Fitting a nanobody to the autoproteolytic subunit of DNA polymerase V

How does a binder cover a surface where oily side chains lie beside charged ones and exposed backbone? Burying the oily groups pays, but every polar group stripped of water needs a new partner. That was the problem on the autoproteolytic subunit of the translesion, error-prone DNA polymerase V from Enterobacterales, at a site made of aromatic-rich strands bordered by charged loops. All structures and outcomes here were predicted by computer, and none was measured.

The target sequence was: MSCGVMSPCAGHEDNELNLHDFVVRNRPATFFVRASGLSMVDAGINDGAILVVDRSLTAEHGSIVVALVDGEFTVKILQTFPKLMLMPSNPAFKPIPVNPDTLEIWGVVTFALNQFPHVHAR

The starting nanobody was: EVQLVESGGGLVQPGGSLTLSCAASGSISSIQYMAWYRQAPGKKRELVAGIRKRGKILYMDSVKGRFTISRDNAKNSVYLQMNSLRAEDTAVYYCAAVVITSSGFLYRYWGQGTLVTVSS

The two are predicted to dock like this:
Amino acid sequence: MSCGVMSPCAGHEDNELNLHDFVVRNRPATFFVRASGLSMVDAGINDGAILVVDRSLTAEHGSIVVALVDGEFTVKILQTFPKLMLMPSNPAFKPIPVNPDTLEIWGVVTFALNQFPHVHAR
Amino acid sequence: EVQLVESGGGLVQPGGSLTLSCAASGSISSIQYMAWYRQAPGKKRELVAGIRKRGKILYMDSVKGRFTISRDNAKNSVYLQMNSLRAEDTAVYYCAAVVITSSGFLYRYWGQGTLVTVSS
């Protein structure tokens, strides 16, 4: 069977979306993190977002990572060139130069689930 | 919920030794990382030593060669052996644990702290 983009496949049925199955590609390697703060808002990560993190993926330049730096966890964009840094996605925040000996990548962020406040209730 | 209980702080003379202990309990799926932090009066809390689930250890430069972190996985416990203590090591020492909970979330938990005073 071959599928086109945006087209149902032959033999494909409309299935209920299971959000957990959609975002969790490798269950033994997946964990969740609650994002805190505003340093990644331009990457679409709001304060309080649930991040889906996959430990089996290799972090590359431009990956959004959960990292441990000098005993502190952070969520940032990994920059490997021209200098090893953890980059915010918010101009109000400063890049973090990192020491390769103390940087630990805990996983690559694959999804962010933002929750928006309710405006009206019935 | 995860709780950390520290012990072993106290008053010691310069050059002396102390052992800090911390035990984790509660709704733990997996402990990924345990560490000791310290906070001296008027200063920010700083990492002293950490140990990963797979045994990787990190020390801050100022304590290398003097402090030794270790763990007992059967007891969910971490220890800090502090030797050749100096006045600058005076601080409240906090245990921290990074845990994957039964719901799959990664959280860091803190103990209440134990005071170490190095004074003649």
């Amino acid at each position: 069977m071959s599928c086109g983009v945006m087209s149902p496949c032959a033999g494909h049925e409309d299935n209920e979306l299971n959000l957990h199955d959609f975002v969790v590609r490798n269950r033994p390697a997946t964990f969740f993190v609650r994002a805190s703060g505003l340093s990644m808002v331009d990457a679409g990560i709001n304060d309080g977002a649930i991040l889906v993190v996959d430990r089996s993926l290799t972090a590359e330049h431009g990956s959004i990572v959960v990292a441990l730096v000098d005993g502190e966890f952070t969520v940032k964009i990994l920059q490997t060139f021209p200098k090893l840094m953890l980059m915010p996605s918010n101009p109000a925040f400063k890049p973090i130069p990192v020491n390769p000996d103390t940087l630990e990548i805990w996983g690559v962020v694959t999804f962010a689930l933002n929750q928006f406040p309710h405006v009206h209730a019935r | 919920e995860v709780q950390l209980v520290e012990s072993g702080g106290g008053l010691v003379q310069p050059g002396g030794s102390l052992t800090l202990s911390c035990a984790a309990s509660g709704s733990i799926s997996s402990i990924q990382y345990m560490a000791w932090y310290r906070q001296a009066p008027g200063k920010k809390r700083e990492l002293v030593a950490g140990i990963r689930k797979r045994g990787k250890i990190l020390y801050m430069d100022s304590v290398k060669g003097r402090f030794t972190i270790s763990r007992d996985n059967a007891k969910n416990s971490v220890y800090l052996q502090m030797n050749s203590l100096r006045a600058e090591d005076t601080a409240v020492y906090y245990c921290a644990a990074v845990v994957i909970t039964s719901s799959g979330f990664l959280y860091r938990y803190w103990g209440q702290g134990t005071l170490v005073t190095v004074s003649s």

Numbering runs sequentially along each chain, and target residues are always identified as such. A script chose the substitutions, making each variant from the baseline, the best design up to that point.

The first variant altered the CDR3 loop, with lysine in place of Val98, leucine in place of Gly104 and isoleucine in place of Phe105. The valine had rested against target Phe73 and Trp106, the glycine had made a backbone hydrogen bond with target Phe32, and the phenylalanine had touched target Phe32 and Ile50. Predicted binding was greatly reduced, and no reliable complex emerged. A charge among aromatic rings may have been costly, but no single substitution could be blamed.

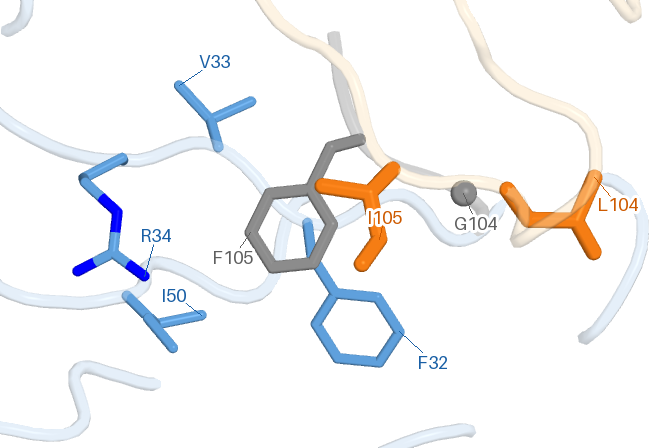
Leucine in place of Gly104 and isoleucine in place of Phe105 near target Phe32 and Ile50, with old side chains gray, new ones orange and target residues blue. Each close-up shows one of several predicted models, with close polar atoms joined by dashes; the discussion ignores those that don't recur across predictions.

Next came threonine in place of Arg52 in CDR2, with leucine in place of Ile100 and isoleucine in place of Leu106 in CDR3. Arg52 had formed a salt bridge with target Glu104, Ile100 had touched target Phe31, and Leu106 had nestled among target Phe31, Val33, Phe73 and Trp106. This was a far poorer predicted binder, with no dependable placement. Two substitutions merely moved a branch point, so either shape or the missing arginine might have mattered.

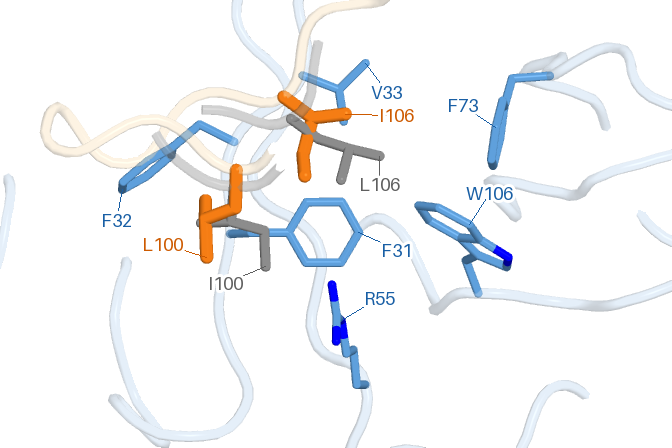
Isoleucine in place of Leu106 and leucine in place of Ile100, with target Phe31, Phe73 and Trp106.

Another variant combined tryptophan in place of Arg52, glycine in place of Ser103 and glutamate in place of Phe105. The arginine had met target Glu104 and Trp106, while the serine had grazed target Phe32 and the phenylalanine had leaned on it. The modelled interface deteriorated severely, leaving no trustworthy arrangement. An acid facing nonpolar surface was one possible cause.

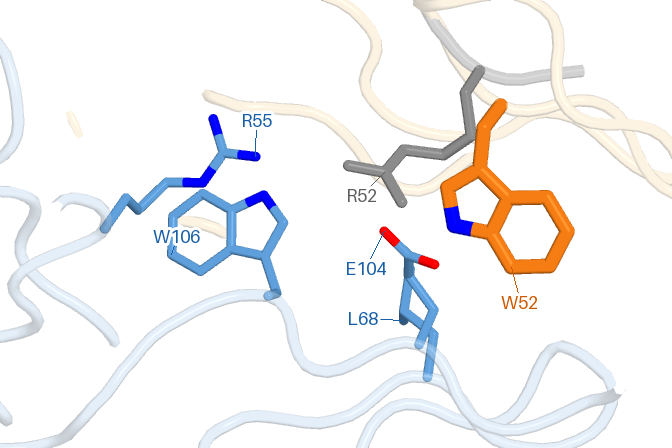
Tryptophan in place of Arg52, near target Arg55, Glu104 and Trp106.

Methionine in place of Arg108, in CDR3, was then tried alone. The arginine had made a salt bridge with target Glu72 and a hydrogen bond to the backbone of target Gly71. Predicted binding was improved, and this became the baseline. Methionine only brushed target Gly71 and Phe73, and Leu106 lost contact with target Val33. Perhaps the arginine's polar bonds had not repaid the cost of drawing its charge out of water.

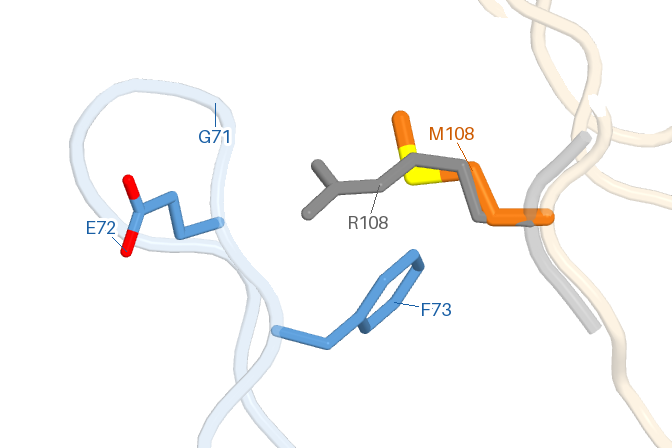
Methionine in place of Arg108, beside target Gly71, Glu72 and Phe73.

In CDR1, glycine went in place of Ser30, which had no lasting contact with the target. The variant was superior by the score and was carried forward. Glycine made no steady contact either, but Leu58 now met target Glu104, Leu106 regained target Val33, and Met108 settled against target Gly71, whose backbone lost a hydrogen bond from framework Tyr37. Glycine's backbone freedom may have let the nanobody seat itself differently.

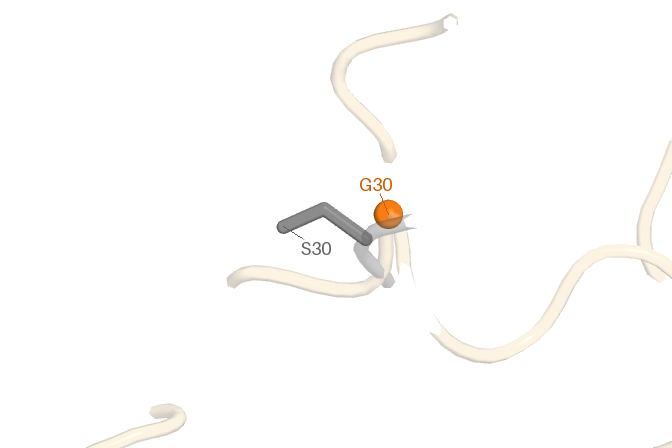
Glycine in place of Ser30, with no target residue near enough to draw.

The next variant had glutamate in place of Gln32, glutamate in place of Ser102 and tryptophan in place of Phe105. Gln32, in CDR1, had hydrogen-bonded to target Arg55 and touched target Trp106. Ser102 had lacked a steady partner, and Phe105 had lain against target Phe32 and Ile50. Together they were predicted to strengthen binding, and all three joined the baseline. Glu32 formed a salt bridge with target Arg55, Glu102 stayed free, and Trp105 extended the old ring's contacts to target Val33 and Arg34. Elsewhere, Tyr33 gained packing against target Glu104, and Ile100 against target Arg55. Charge pairing and a broader ring were both plausible contributors.

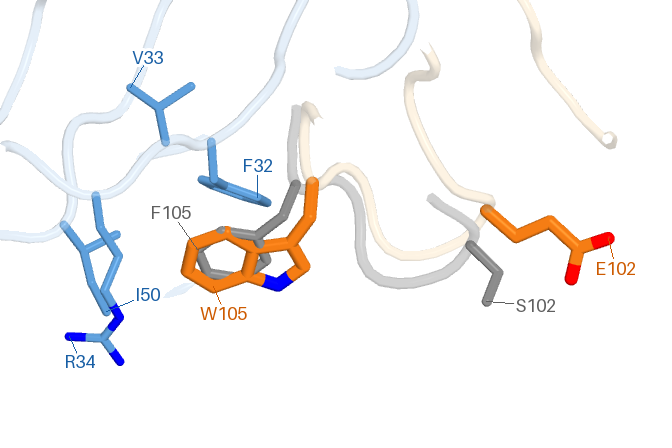
Tryptophan in place of Phe105 and glutamate in place of Ser102, with target Phe32, Val33, Arg34 and Ile50.

Then came isoleucine in place of Tyr33, arginine in place of Trp105 and valine in place of Leu106. Tyr33, in CDR1, had touched target Leu68 and Trp106 and hydrogen-bonded to target Glu104, while the two CDR3 residues had covered the target strand from Phe31 to Arg34. Predicted binding was sharply reduced, and the complex could not be modelled with confidence. Disturbing so much packing at once was probably too costly.

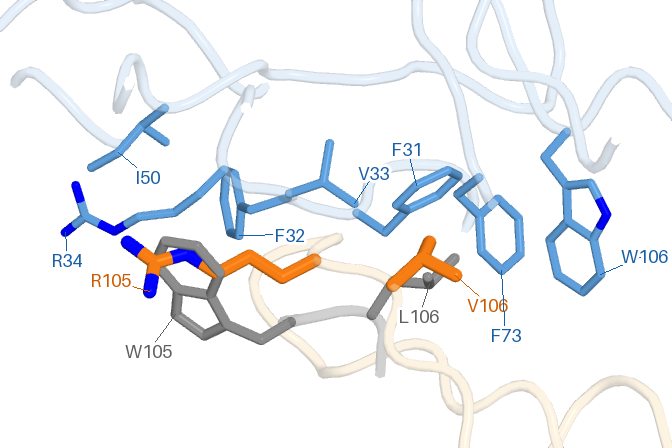
Valine in place of Leu106 and arginine in place of Trp105, overlaid on the earlier design's pose beside target Phe31, Phe32 and Trp106.

Serine in place of Gly30 and arginine in place of Met108 restored two starting residues, alongside arginine in place of Tyr33. The glycine had lacked contacts, the methionine had by now lain against target Leu68, Gly71 and Phe73, and the tyrosine had bonded to target Glu104. The result was inferior by the score. Arg33 formed a salt bridge with target Glu104, and Arg108 recovered its bridge to target Glu72. Undoing two earlier gains could explain the decline, so the effect of Arg33 itself stayed uncertain.

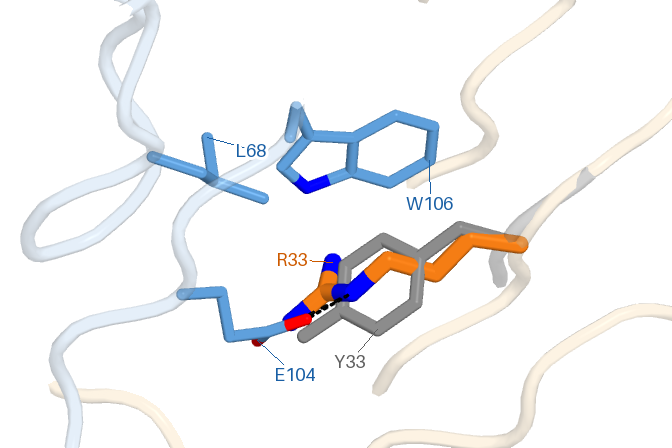
Arginine in place of Tyr33, with target Leu68, Glu104 and Trp106.

Methionine in place of Tyr33 changed only the residue that had spanned target Leu68, Glu104 and Trp106. Predicted binding was essentially unchanged, and the baseline kept tyrosine. Methionine touched only target Trp106, suggesting that the ring and its hydrogen bond were dispensable when a flexible nonpolar chain stood in.

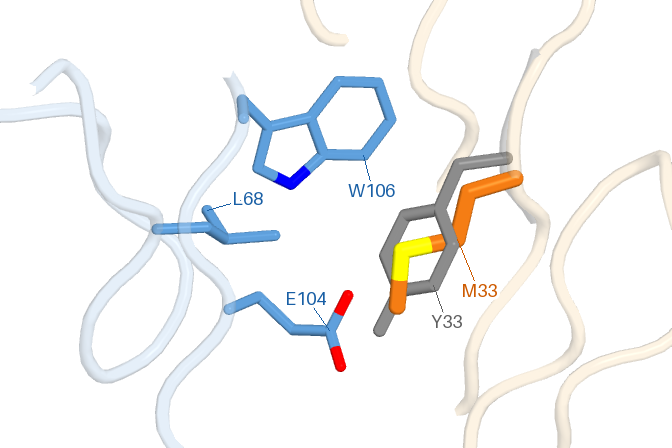
Methionine in place of Tyr33, facing target Leu68, Glu104 and Trp106.

Isoleucine in place of Tyr33, now on its own, replaced the same ring with the same target partners. The modelled interface deteriorated badly. Isoleucine also touched only target Trp106, so its own contacts did not explain the difference from methionine. However, Arg52 lost its contact with that tryptophan. A side chain branched next to the backbone may have fitted poorly and unsettled its neighbours.

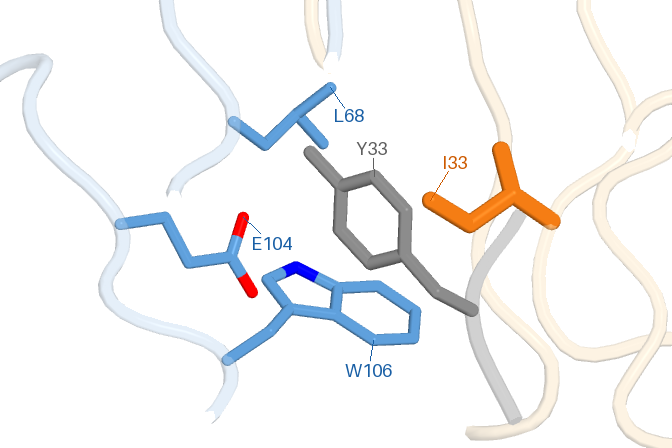
Isoleucine in place of Tyr33, beside target Leu68, Glu104 and Trp106.

Glutamate then went in place of Met108, which had rested on target Leu68, Gly71 and Phe73. This was predicted to weaken binding greatly. Glu108 found no steady partner, and Tyr33 lost its hold on target Glu104. In the framework, Trp110 left target Gly71, although Tyr37 regained its hydrogen bond there and Leu47 met target Asp70 and Gly71. A carboxylate probably suited neither the nonpolar patch nor the nearby target acids Asp70 and Glu72.

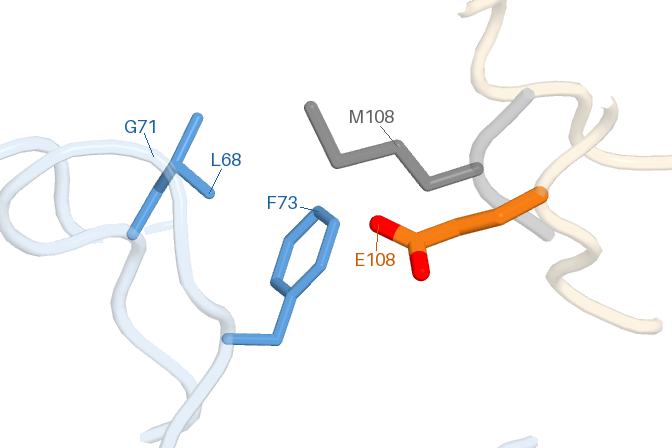
Glutamate in place of Met108, near target Leu68, Gly71 and Phe73.

A further variant carried tyrosine in place of Glu32, tryptophan in place of Arg52 and glutamate in place of Trp105. Glu32 had paired with target Arg55, Arg52 had leaned on target Trp106, and Trp105 had covered target Phe32, Val33, Arg34 and Ile50. It was a much poorer predicted binder, without a credible bound structure. Lost charge pairing, crowding and lost aromatic surface were all possible causes.

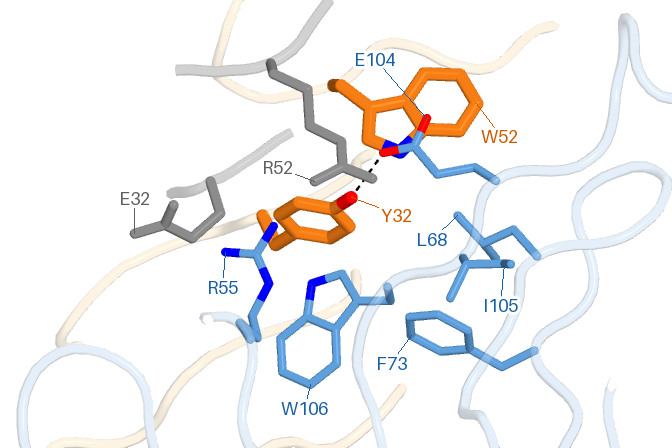
Tyrosine in place of Glu32 and tryptophan in place of Arg52, with target Arg55, Glu104 and Trp106.

Threonine in place of Ile28 altered a CDR1 position with no persistent target contact. Predicted binding stayed about level, and the baseline stood. Threonine found no partner either, so the added polarity presumably fell outside the interface.

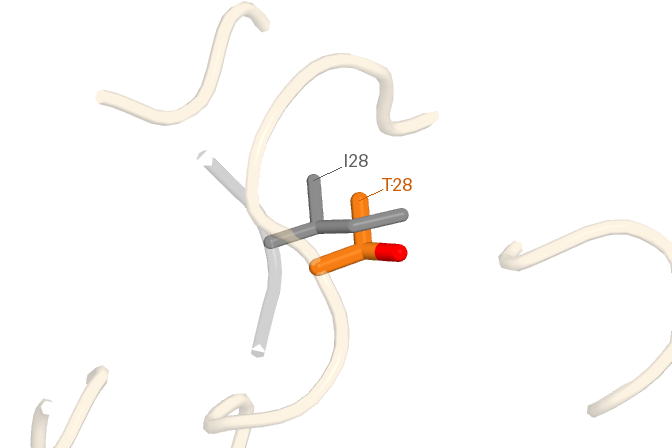
Threonine in place of Ile28, with no target residue close enough to show.

Lysine in place of Arg52 kept the positive charge of a residue that had touched target Trp106 and sat near the like-charged target Arg55. By the score the two designs were about equal, and arginine stayed. Lysine merely grazed target Glu104. Relief from repulsion may have offset the lost packing.

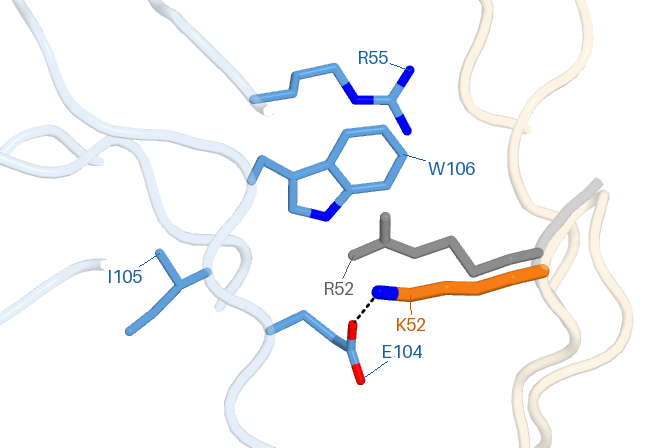
Lysine in place of Arg52, among target Arg55, Glu104 and Trp106.

Leucine in place of Met108 put another nonpolar chain where methionine had met target Leu68, Gly71 and Phe73. Predicted binding was practically unchanged, so methionine remained. Leucine touched only target Phe73. Taken with arginine and glutamate, this suggested that being uncharged and oily mattered more here than the exact contacts.

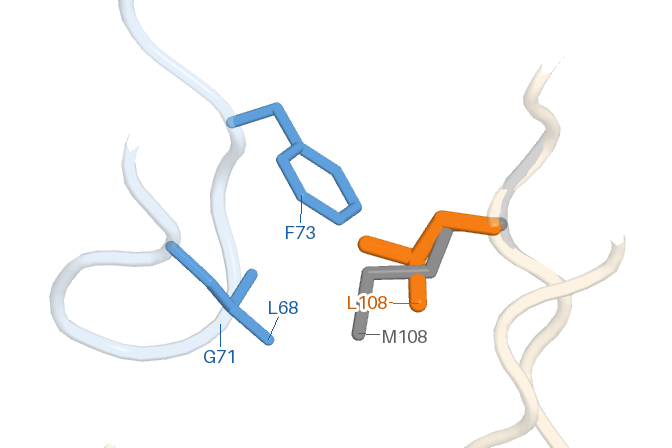
Leucine in place of Met108, with target Leu68, Gly71 and Phe73.

Tyrosine was tried in place of Trp105, whose double ring had reached target Phe32, Val33, Arg34 and Ile50. Predicted binding was reduced. Tyrosine retained only target Phe32, probably because its smaller, more polar ring could not cover the same patch.

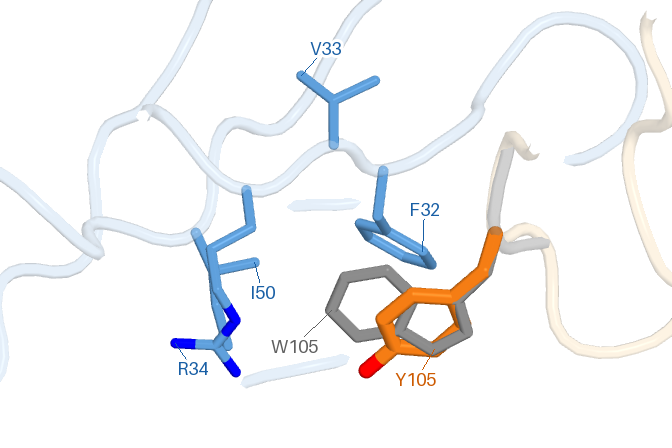
Tyrosine in place of Trp105, beside target Phe32, Val33, Arg34 and Ile50.

Isoleucine in place of Trp105 presented an aliphatic chain to that same target patch. The variant was far inferior by the score. Isoleucine scarcely reached target Phe32, and Ile100 lost contact with target Arg55. Hydrophobicity alone seemed insufficient without a broad, flat ring.

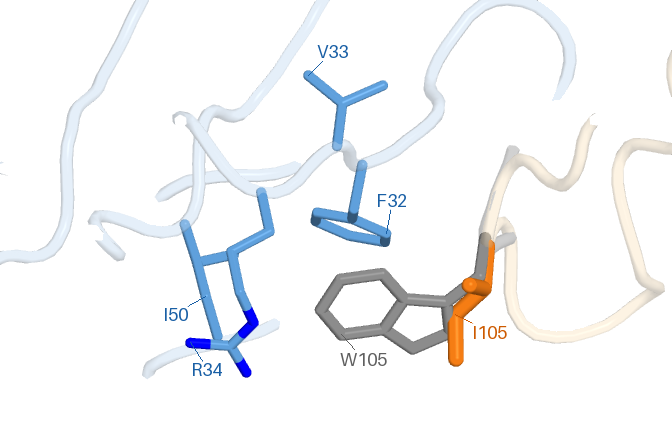
Isoleucine in place of Trp105, near target Phe32, Val33, Arg34 and Ile50.

Glutamate in place of Arg52 came together with valine in place of Ile100 and methionine in place of Leu106. The arginine had touched target Trp106, the isoleucine target Phe31 and Arg55, and the leucine target Phe31, Val33, Phe73 and Trp106. The combination was predicted to weaken binding severely. Glu52 gained a salt bridge with target Arg55 but lay near the like-charged target Glu104. Val100 kept only target Phe31, while Met106 preserved all of leucine's contacts. New repulsion or looser packing might have been responsible, but the effects could not be separated.

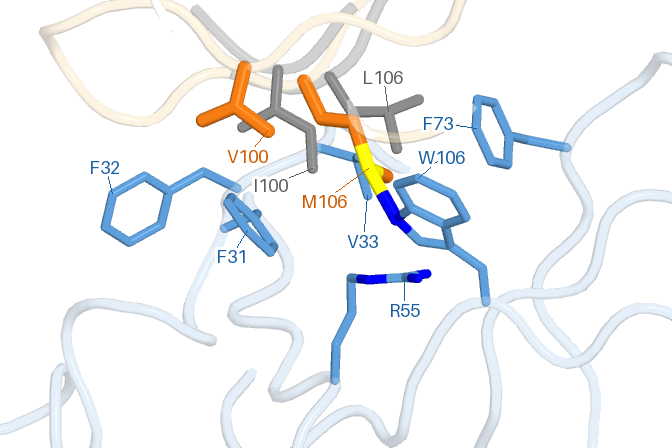
Methionine in place of Leu106 and valine in place of Ile100, with target Phe31, Arg55, Phe73 and Trp106.

The best design overall therefore carried glycine in place of Ser30, glutamate in place of both Gln32 and Ser102, tryptophan in place of Phe105 and methionine in place of Arg108. It was a far better predicted binder than the start, with a confidently modelled interface.

Its sequence was: EVQLVESGGGLVQPGGSLTLSCAASGSISGIEYMAWYRQAPGKKRELVAGIRKRGKILYMDSVKGRFTISRDNAKNSVYLQMNSLRAEDTAVYYCAAVVITESGWLYMYWGQGTLVTVSS

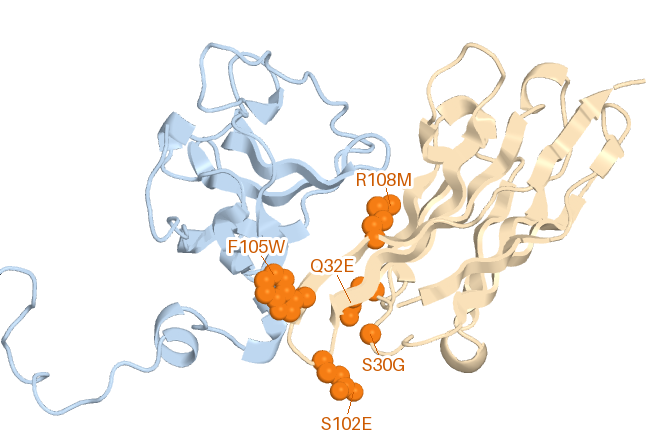
The whole final complex, with the target pale blue, the nanobody pale orange and the side chains that differ from the start as orange spheres.

What the predictions favored was a CDR3 that paired its backbone with target Phe32, through Gly104 and Leu106, and covered the surrounding nonpolar surface. Position 105 did best with tryptophan's broad ring, and position 108 with an uncharged methionine or leucine. Val98, Ile100 and Leu106 lay against the target's aromatic rings, although they were changed only in combinations, so their individual needs remained unresolved. Outside CDR3, the predictions favored glycine at 30, accepted tyrosine or methionine at 33, and accepted arginine or lysine at 52. An acid at 32 complemented target Arg55, though its benefit was never isolated.

The things to avoid were charge at 108, especially negative charge, smaller side chains at 105, and isoleucine at 33. Extra salt bridges did not guarantee better predicted binding, and well-fitted nonpolar contact appeared to be the safer guide on this target.